Nanobody mutations at a helix and loop site on excisionase

An exposed isoleucine marked the middle of this site on excisionase, on a helix whose hydrophobic face was edged by charged residues and flanked by loops. Every effect on binding described here came from a calculation on a modelled interface, and neither structures nor outcomes were measured.

Target sequence: MTEVEKTAQQEFDEIYITSSEIGQELGVCRATLVNARRRGLLPDPIIVNGAQIFIWKRDVVRPYLDAWRIMLQARRGELV

Starting nanobody (VHH) sequence: QVQLQESGGGLVQAGGSLRLSCAASGSTFSIQVMGWYRQAPGKEREQVAGILSGGKTYYADSVKGRFTISRDNDTVYLQMNSLKPEDTAVYYCAAFQRSRRRPGRFGPYWGQGTQVTVSS

Computed backbone of the complex, before any changes:
């Protein structure tokens, strides 16, 4: 790939992940994500002012998502 | 507070084996997931294997069939067979625990890491 200057959107997407993307990755609905947040399966989000949008830094949330994914896979019968 | 102590790293030739250990101490009674991550120079830390308190296991595709994770109480082992130079990394133990006083928080506790070097 030639060196192309990244857009602000590309830079944002490389660093941050939204509730919607987490839901897609783990196969969980919004209600489950809200409950998981309350239960502490995710760290505190960054809140985008005025928009009620929750985001996380990918490197911060990744280990939480890894652990939650394993728990979900076990519940769904996908692990040995 | 949970403290994690890794051991078992070292230098080994390709095709060889190593066994990593991670002992958890402190307030360990509700550790739900333990596992291993690794980080090679210039790369992001990646999950290698995980084990739930109930004994179910997870492996990254790159290590399936070669690595085996097991757990005995609060000690987790990673048996690494058929090692390749690509497995060279610092290996970190991680544990995820909920606080009984603040239900809904579980974050990773990390060990200090142990170097695994696989020479060709």
């Amino acid at each position: 790939m030639t060196e192309v200057e990244k857009t602000a959107q590309q830079e944002f997407d490389e660093i941050y992940i939204t509730s919607s993307e987490i839901g897609q990755e783990l196969g969980v609905c919004r209600a489950t994500l809200v409950n998981a947040r309350r239960r502490g399966l995710l760290p505190d989000p960054i809140i985008v002012n005025g928009a009620q949008i929750f985001i996380w830094k990918r490197d911060v949330v990744r280990p939480y998502l890894d652990a939650w994914r394993i728990m979900l896979q076990a519940r769904r019968g996908e692990l040995v | 507070q949970v403290q994690l102590q890794e051991s078992g790293g070292g230098l080994v030739q390709a095709g060889g084996s190593l066994r990593l250990s991670c002992a958890a101490s402190g307030s360990t009674f509700s550790i739900q997931v333990m596992g291993w991550y690794r980080q090679a120079p210039g790369k992001e830390r990646e999950q290698v294997a995980g084990i739930l308190s109930g004994g179910k296991t997870y492996y990254a595709d790159s290590v399936k069939g070669r690595f085996t994770i097991s757990r005995d109480n609060d000690t987790v082992y990673l048996q690494m067979n058929s090692l390749k130079p690509e497995d060279t990394a610092v290996y970190y133990c991680a544990a995820f625990q909920r606080s009984r006083r603040r239900p809904g928080r579980f974050g990773p506790y990390w060990g200090q890491g142990t170097q695994v070097t696989v020479s060709s």

Residues were numbered sequentially along each chain, without an antibody scheme. In the starting model, CDR1 lay against target Ala67 and Met71, CDR2 ran from Arg69 to Val80, and CDR3 covered Gly40, Leu41 and the helix from Pro63 onward. Binder framework residues Tyr37 and Gln47 hydrogen-bonded to target Asp66 and Arg69, respectively. Each mutant was built from, and compared with, the best design so far, called the working design.

Q32E+G54N was predicted to improve binding and became the working design. In CDR1, Glu32 rested on target Met71 as the glutamine had, while position 54 in CDR2 made no lasting contact before or after. The contacts did not explain the gain.

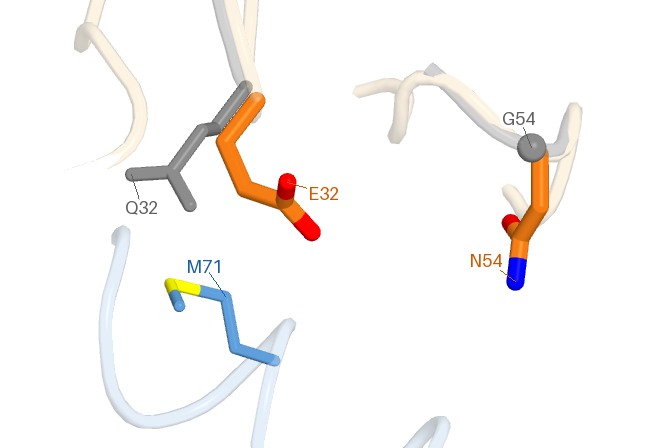
Q32E+G54N is shown with target Met71, with old side chains in gray, new ones in orange and the target in blue. Dashes in these pictures mark polar contacts in a single prediction; the discussion ignores those that don't recur across predictions.

K56G+F96L was predicted to impair binding severely. Binder Lys56 in CDR2 had lain against target Ala74 and Leu79, and Phe96 in CDR3 against Pro63 and Ala67. The mutant could not be placed reliably, perhaps because it gave up packing surface at both ends of the helix.

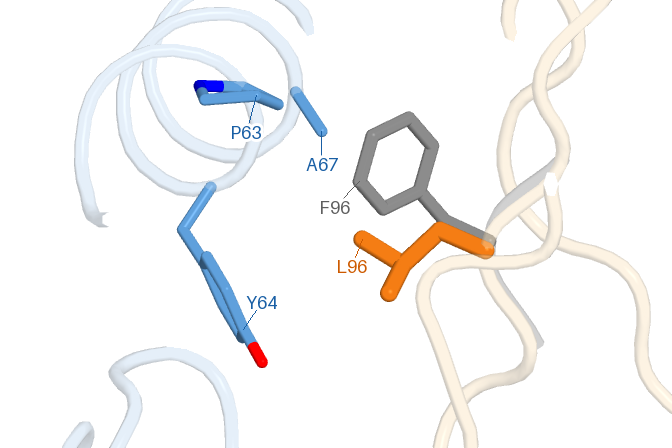
F96L is overlaid on the earlier pose beside target Pro63, Tyr64 and Ala67.

Y58L+G107L was also predicted to impair binding greatly. The CDR2 tyrosine had covered target Arg69 and Ile70, and the CDR3 glycine's backbone had hydrogen-bonded to target Tyr64. No dependable pose emerged, and either losing the ring or crowding the loop could have been responsible.

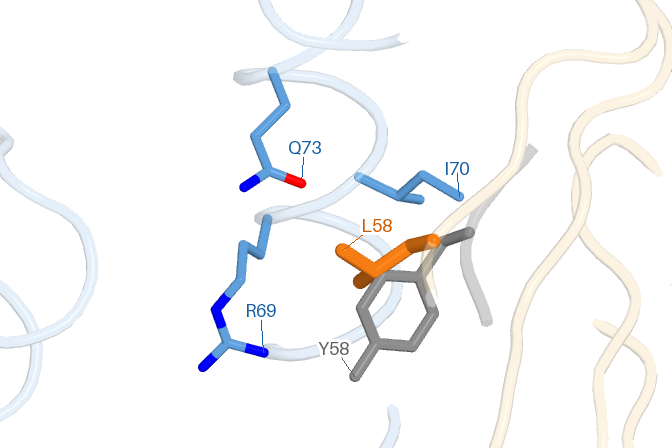
Y58L appears with target Arg69, Ile70 and Gln73.

For E32Y+Y58A, the prediction was again badly impaired binding, with an uncertain pose. Binder Glu32 had touched target Met71, and an alanine at 58 would probably be too short to cover target Arg69 and Ile70. The two mutations' effects could not be separated.

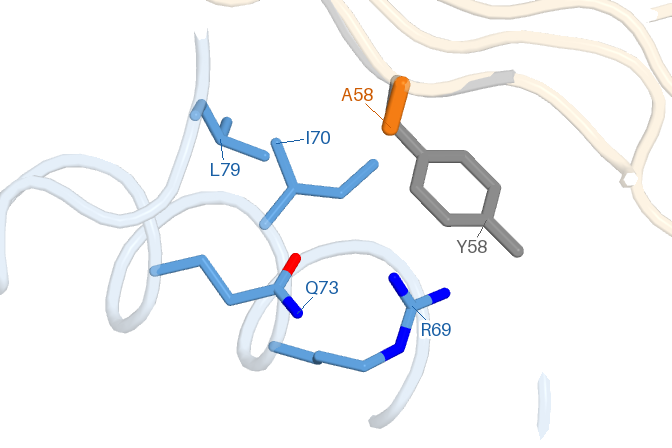
Y58A is overlaid on the earlier pose near target Arg69, Ile70, Gln73 and Leu79.

Y58R+G107V left predicted binding about the same and was not kept. Binder Arg58 lay along target Arg69, Ile70 and Leu79 and hydrogen-bonded to Gln73, but brought its positive charge close to that of Arg69. Binder Val107 lost the backbone bond to target Tyr64, and Gln47 its bond to Arg69, while binder Arg105 gained a salt bridge to target Asp44. These and other shifts may have cancelled out.

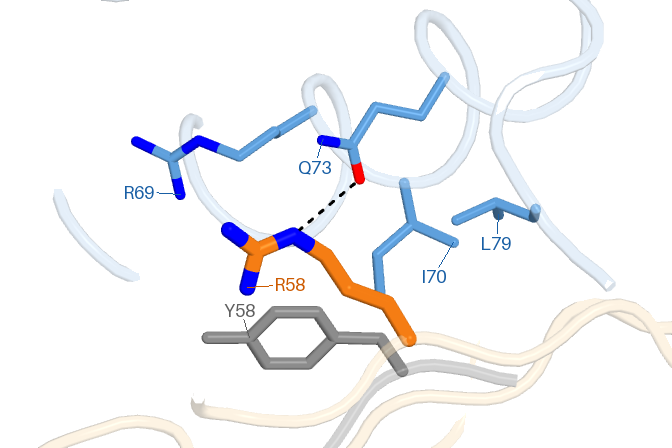
Y58R is shown among target Arg69, Ile70, Gln73 and Leu79.

The CDR2 pair L52W+T57I was predicted to impair binding sharply. Binder Leu52 had sat on target Ile70 and Met71, whereas Thr57 only grazed Leu79 and Val80. Tryptophan may have been too bulky against the helix, though there was no trustworthy pose to confirm it.

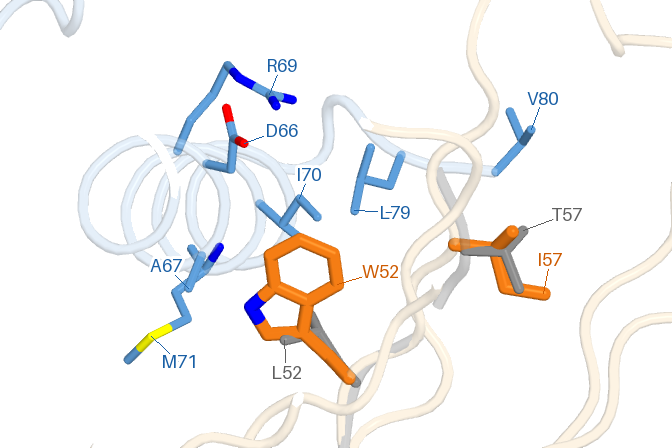
L52W+T57I is overlaid on the earlier pose, with target residues including Ile70, Met71, Leu79 and Val80.

G50F+Y58W was predicted to improve binding, and both mutations were carried forward. In CDR2, Phe50 pressed on target Ile70, which the glycine had hardly reached, and Trp58 kept the contacts with Arg69 and Ile70 while extending to Leu79. Binder Gln47 also gained a hydrogen bond to target Asp66. Broader hydrophobic coverage around Ile70 was a plausible cause.

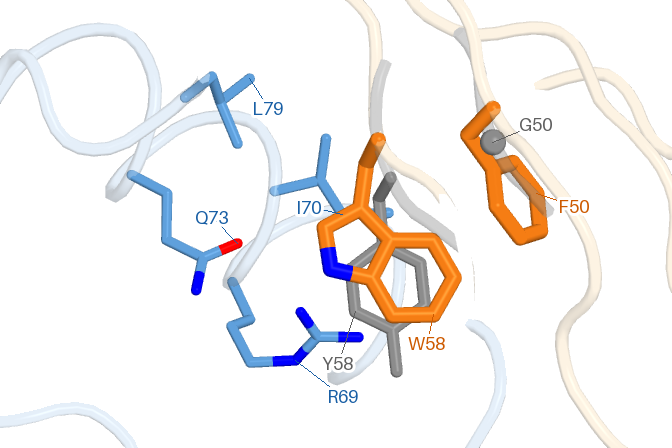
G50F+Y58W appears with target Arg69, Ile70, Gln73 and Leu79.

T57L+F106I was predicted to impair binding. In CDR3, Phe106 had spanned from target Gly40 and Leu41 to Tyr64, Ala67 and Met71, but isoleucine reached only the two loop residues. Binder position 57 stayed peripheral, and new contacts from Ser99 to target Arg39 and Leu41 apparently did not compensate.

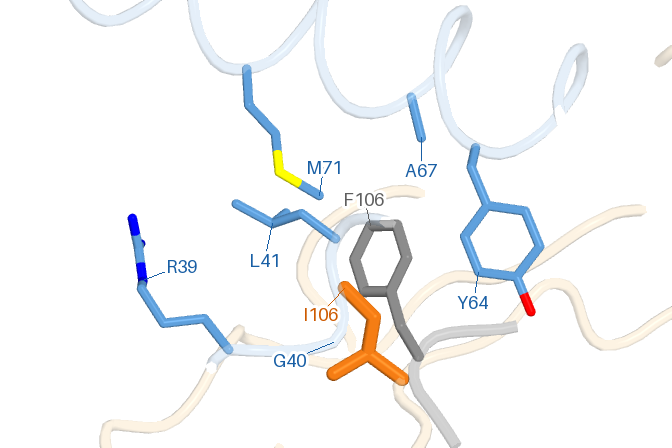
F106I is shown with target Arg39, Gly40, Leu41, Tyr64, Ala67 and Met71.

With F96M+F106Y, predicted binding was heavily impaired and the pose became unreliable. The two binder phenylalanines had together covered the target from Leu41 across to Pro63, Ala67 and Met71. Swapping one ring for a flexible chain while adding a hydroxyl to the other may have unsettled that packing.

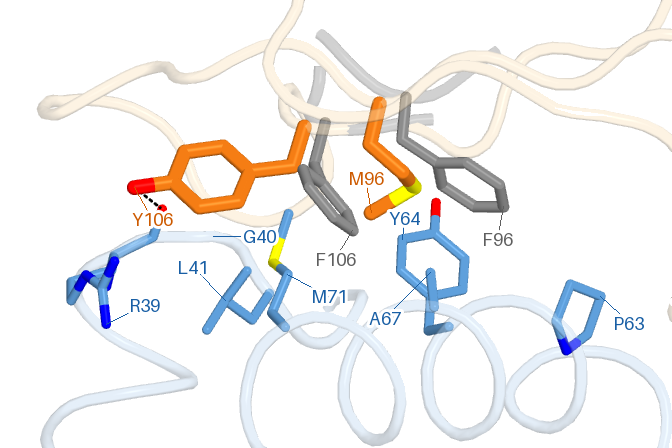
F96M+F106Y appears with target residues including Leu41, Pro63, Tyr64 and Ala67.

T57V+F106N was predicted to impair binding. Binder Asn106 made a hydrogen bond to the backbone of target Arg39 but lost the phenylalanine's packing, while Val57 still only brushed target Leu79 and Val80. A polar bond seemed a poor exchange for covering this hydrophobic patch.

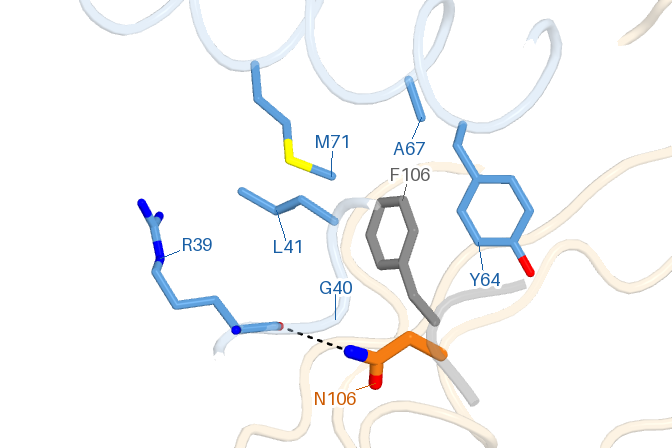
F106N is shown beside target Arg39, Gly40, Leu41, Tyr64, Ala67 and Met71.

S99D+F106I likewise impaired predicted binding. Despite its opposite charge, Asp99 in CDR3 stayed at the fringe of target Arg39, as the serine had. Binder Ile106 again fell short of the target helix, the likelier source of the loss.

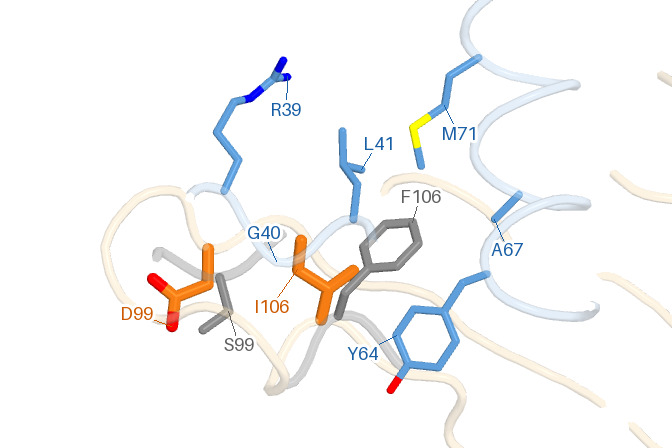
S99D+F106I appears with target Arg39, Gly40, Leu41, Tyr64, Ala67 and Met71.

L52I+T57S made little difference to predicted binding, so the working design stood. Binder Ile52 only skimmed target Ile70 and Ala74, where leucine had rested on Ile70 and Met71, and Ser57 remained marginal. Looser packing from a side chain of the same size appeared tolerable.

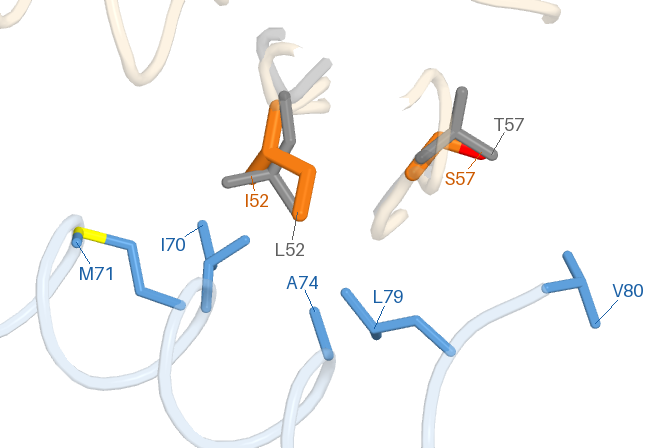
L52I+T57S is shown with target Ile70, Met71, Ala74, Leu79 and Val80.

F50G+P108I was predicted to improve binding and became the working design. In CDR3, Ile108 lay on target Pro63 and Tyr64 as the proline had, while the restored Gly50 gave up most contact with Ile70. Binder Phe96 shifted from target Pro63 toward Leu41 and Tyr64, and binder Val33 gained Ala67, although Glu32 left Met71. Replacing the rigid proline may have let CDR3 settle differently. Phe50 was evidently dispensable in this setting.

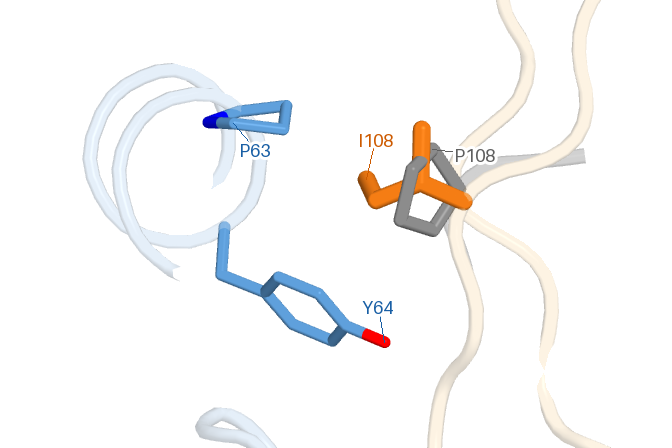
P108I appears against target Pro63 and Tyr64.

W58E+G107L was predicted to impair binding severely. Binder Glu58 formed a salt bridge with target Arg69 and still met Ile70, but lost Leu79, while Leu107 lost the glycine's faint contact with Tyr64. The charge pair was not enough to rescue the mutant, whose loss could have come from either mutation.

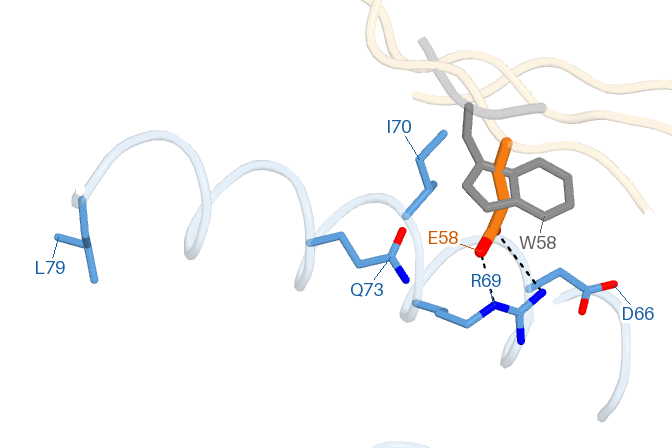
W58E is shown with target Asp66, Arg69, Ile70, Gln73 and Leu79.

V33E+G107Y also greatly impaired predicted binding. In CDR1, Val33 had covered target Ala67 and Met71, whereas glutamate lay on Ala67 and Ile70, where burying a charge would probably be costly. Binder Tyr107 added bulk yet scarcely touched target Tyr64, and may have shared the blame.

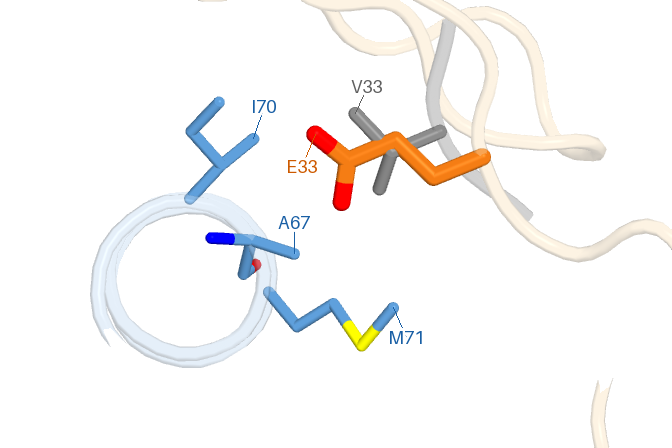
V33E appears beside target Ala67, Ile70 and Met71.

G104Y+F106I was predicted to impair binding. Both CDR3 positions kept their backbone hydrogen bonds to target Gly40. Binder Phe106, which by now rested on just Gly40 and Leu41, gave way to an isoleucine packed against Leu41 alone, and binder Phe96 lost target Leu41 and Tyor64. Thinner packing beside the target loop may have been the cause.

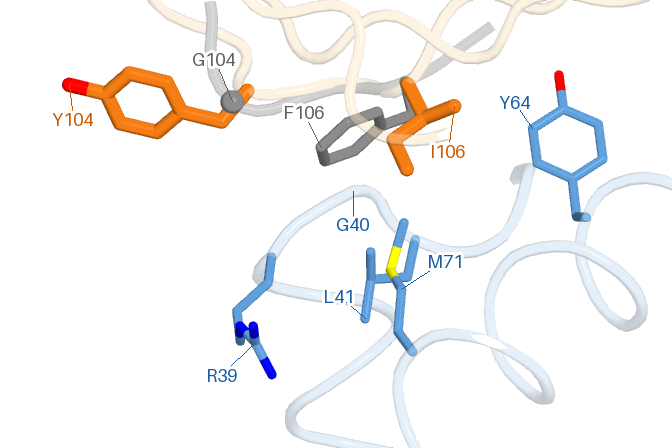
G104Y+F106I is shown with target Arg39, Gly40, Leu41, Tyr64 and Met71.

Predicted binding was essentially unchanged by S30G+F106Y, which was not adopted. Position 30 in CDR1 had no stable contact either way. Binder Tyr106 kept the backbone bond to target Gly40 and the packing on Leu41, suggesting that either aromatic ring could serve.

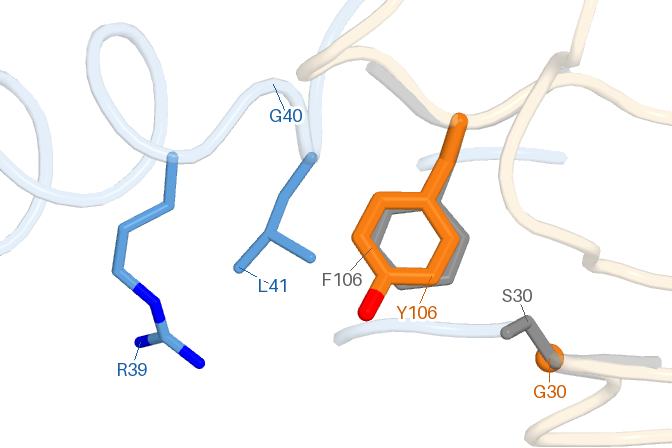
S30G+F106Y appears with target Arg39, Gly40 and Leu41.

F106Y+I108Y was predicted to impair binding. Binder Tyr106 preserved the contacts with the target loop, and Tyr108 touched target Ala67 as well as Pro63 and Tyor64. Since F106Y had been tolerated alongside S30G, I108Y was the likelier cause, though its contacts did not show why.

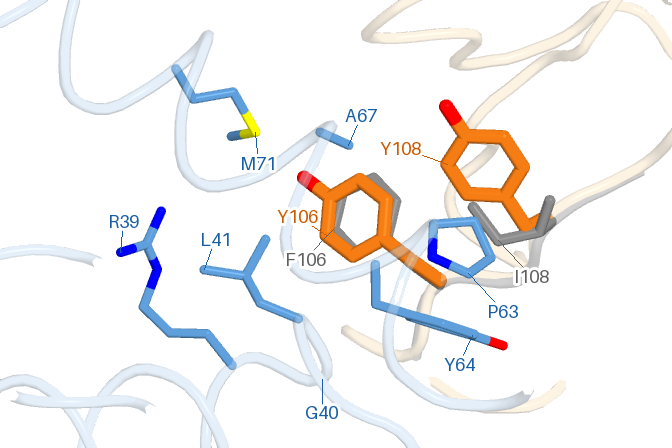
F106Y+I108Y is shown with target residues including Gly40, Leu41, Pro63, Tyr64 and Ala67.

The best design overall carried Q32E+G54N+Y58W+P108I and was predicted to improve binding greatly over the starting nanobody, with a confidently modelled interface.

Final sequence: QVQLQESGGGLVQAGGSLRLSCAASGSTFSIEVMGWYRQAPGKEREQVAGILSNGKTWYADSVKGRFTISRDNDTVYLQMNSLKPEDTAVYYCAAFQRSRRRPGRFGIYWGQGTQVTVSS

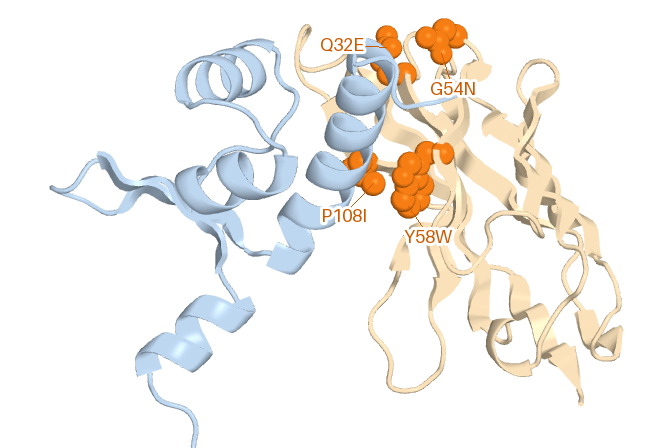
The final complex is shown with the target in pale blue, the binder in pale orange and side chains that differ from the start as orange spheres.

The predictions favored a binder that covered the target helix and neighbouring loop with hydrophobic side chains of suitable size. That meant tryptophan at 58 over target Arg69, Ile70 and Leu79, modest aliphatic residues at 33 and 52 around Ala67, Ile70 and Met71, and isoleucine at 108 on Pro63 and Tyr64. Phenylalanine at 96 bridged target Leu41 and the helix, with phenylalanine or tyrosine at 106 against the loop, and Lys56 lay on target Ala74 and Leu79. Polar contacts lined the rim, joining binder Tyr37 to target Asp66, Gln47 to Arg69, Arg105 to Asp44 and the CDR3 backbone to Gly40.

The predictions disfavored mutants with isoleucine or asparagine at 106, no ring at 96, a charge at 33, a large aromatic at 52 or 108, leucine or tyrosine at 107, or alanine, leucine or glutamate at 58. New polar bonds did not rescue mutants that gave up ring packing at 106 or put an acid at 58. Because mutations always came in pairs, each single-position preference remained an inference.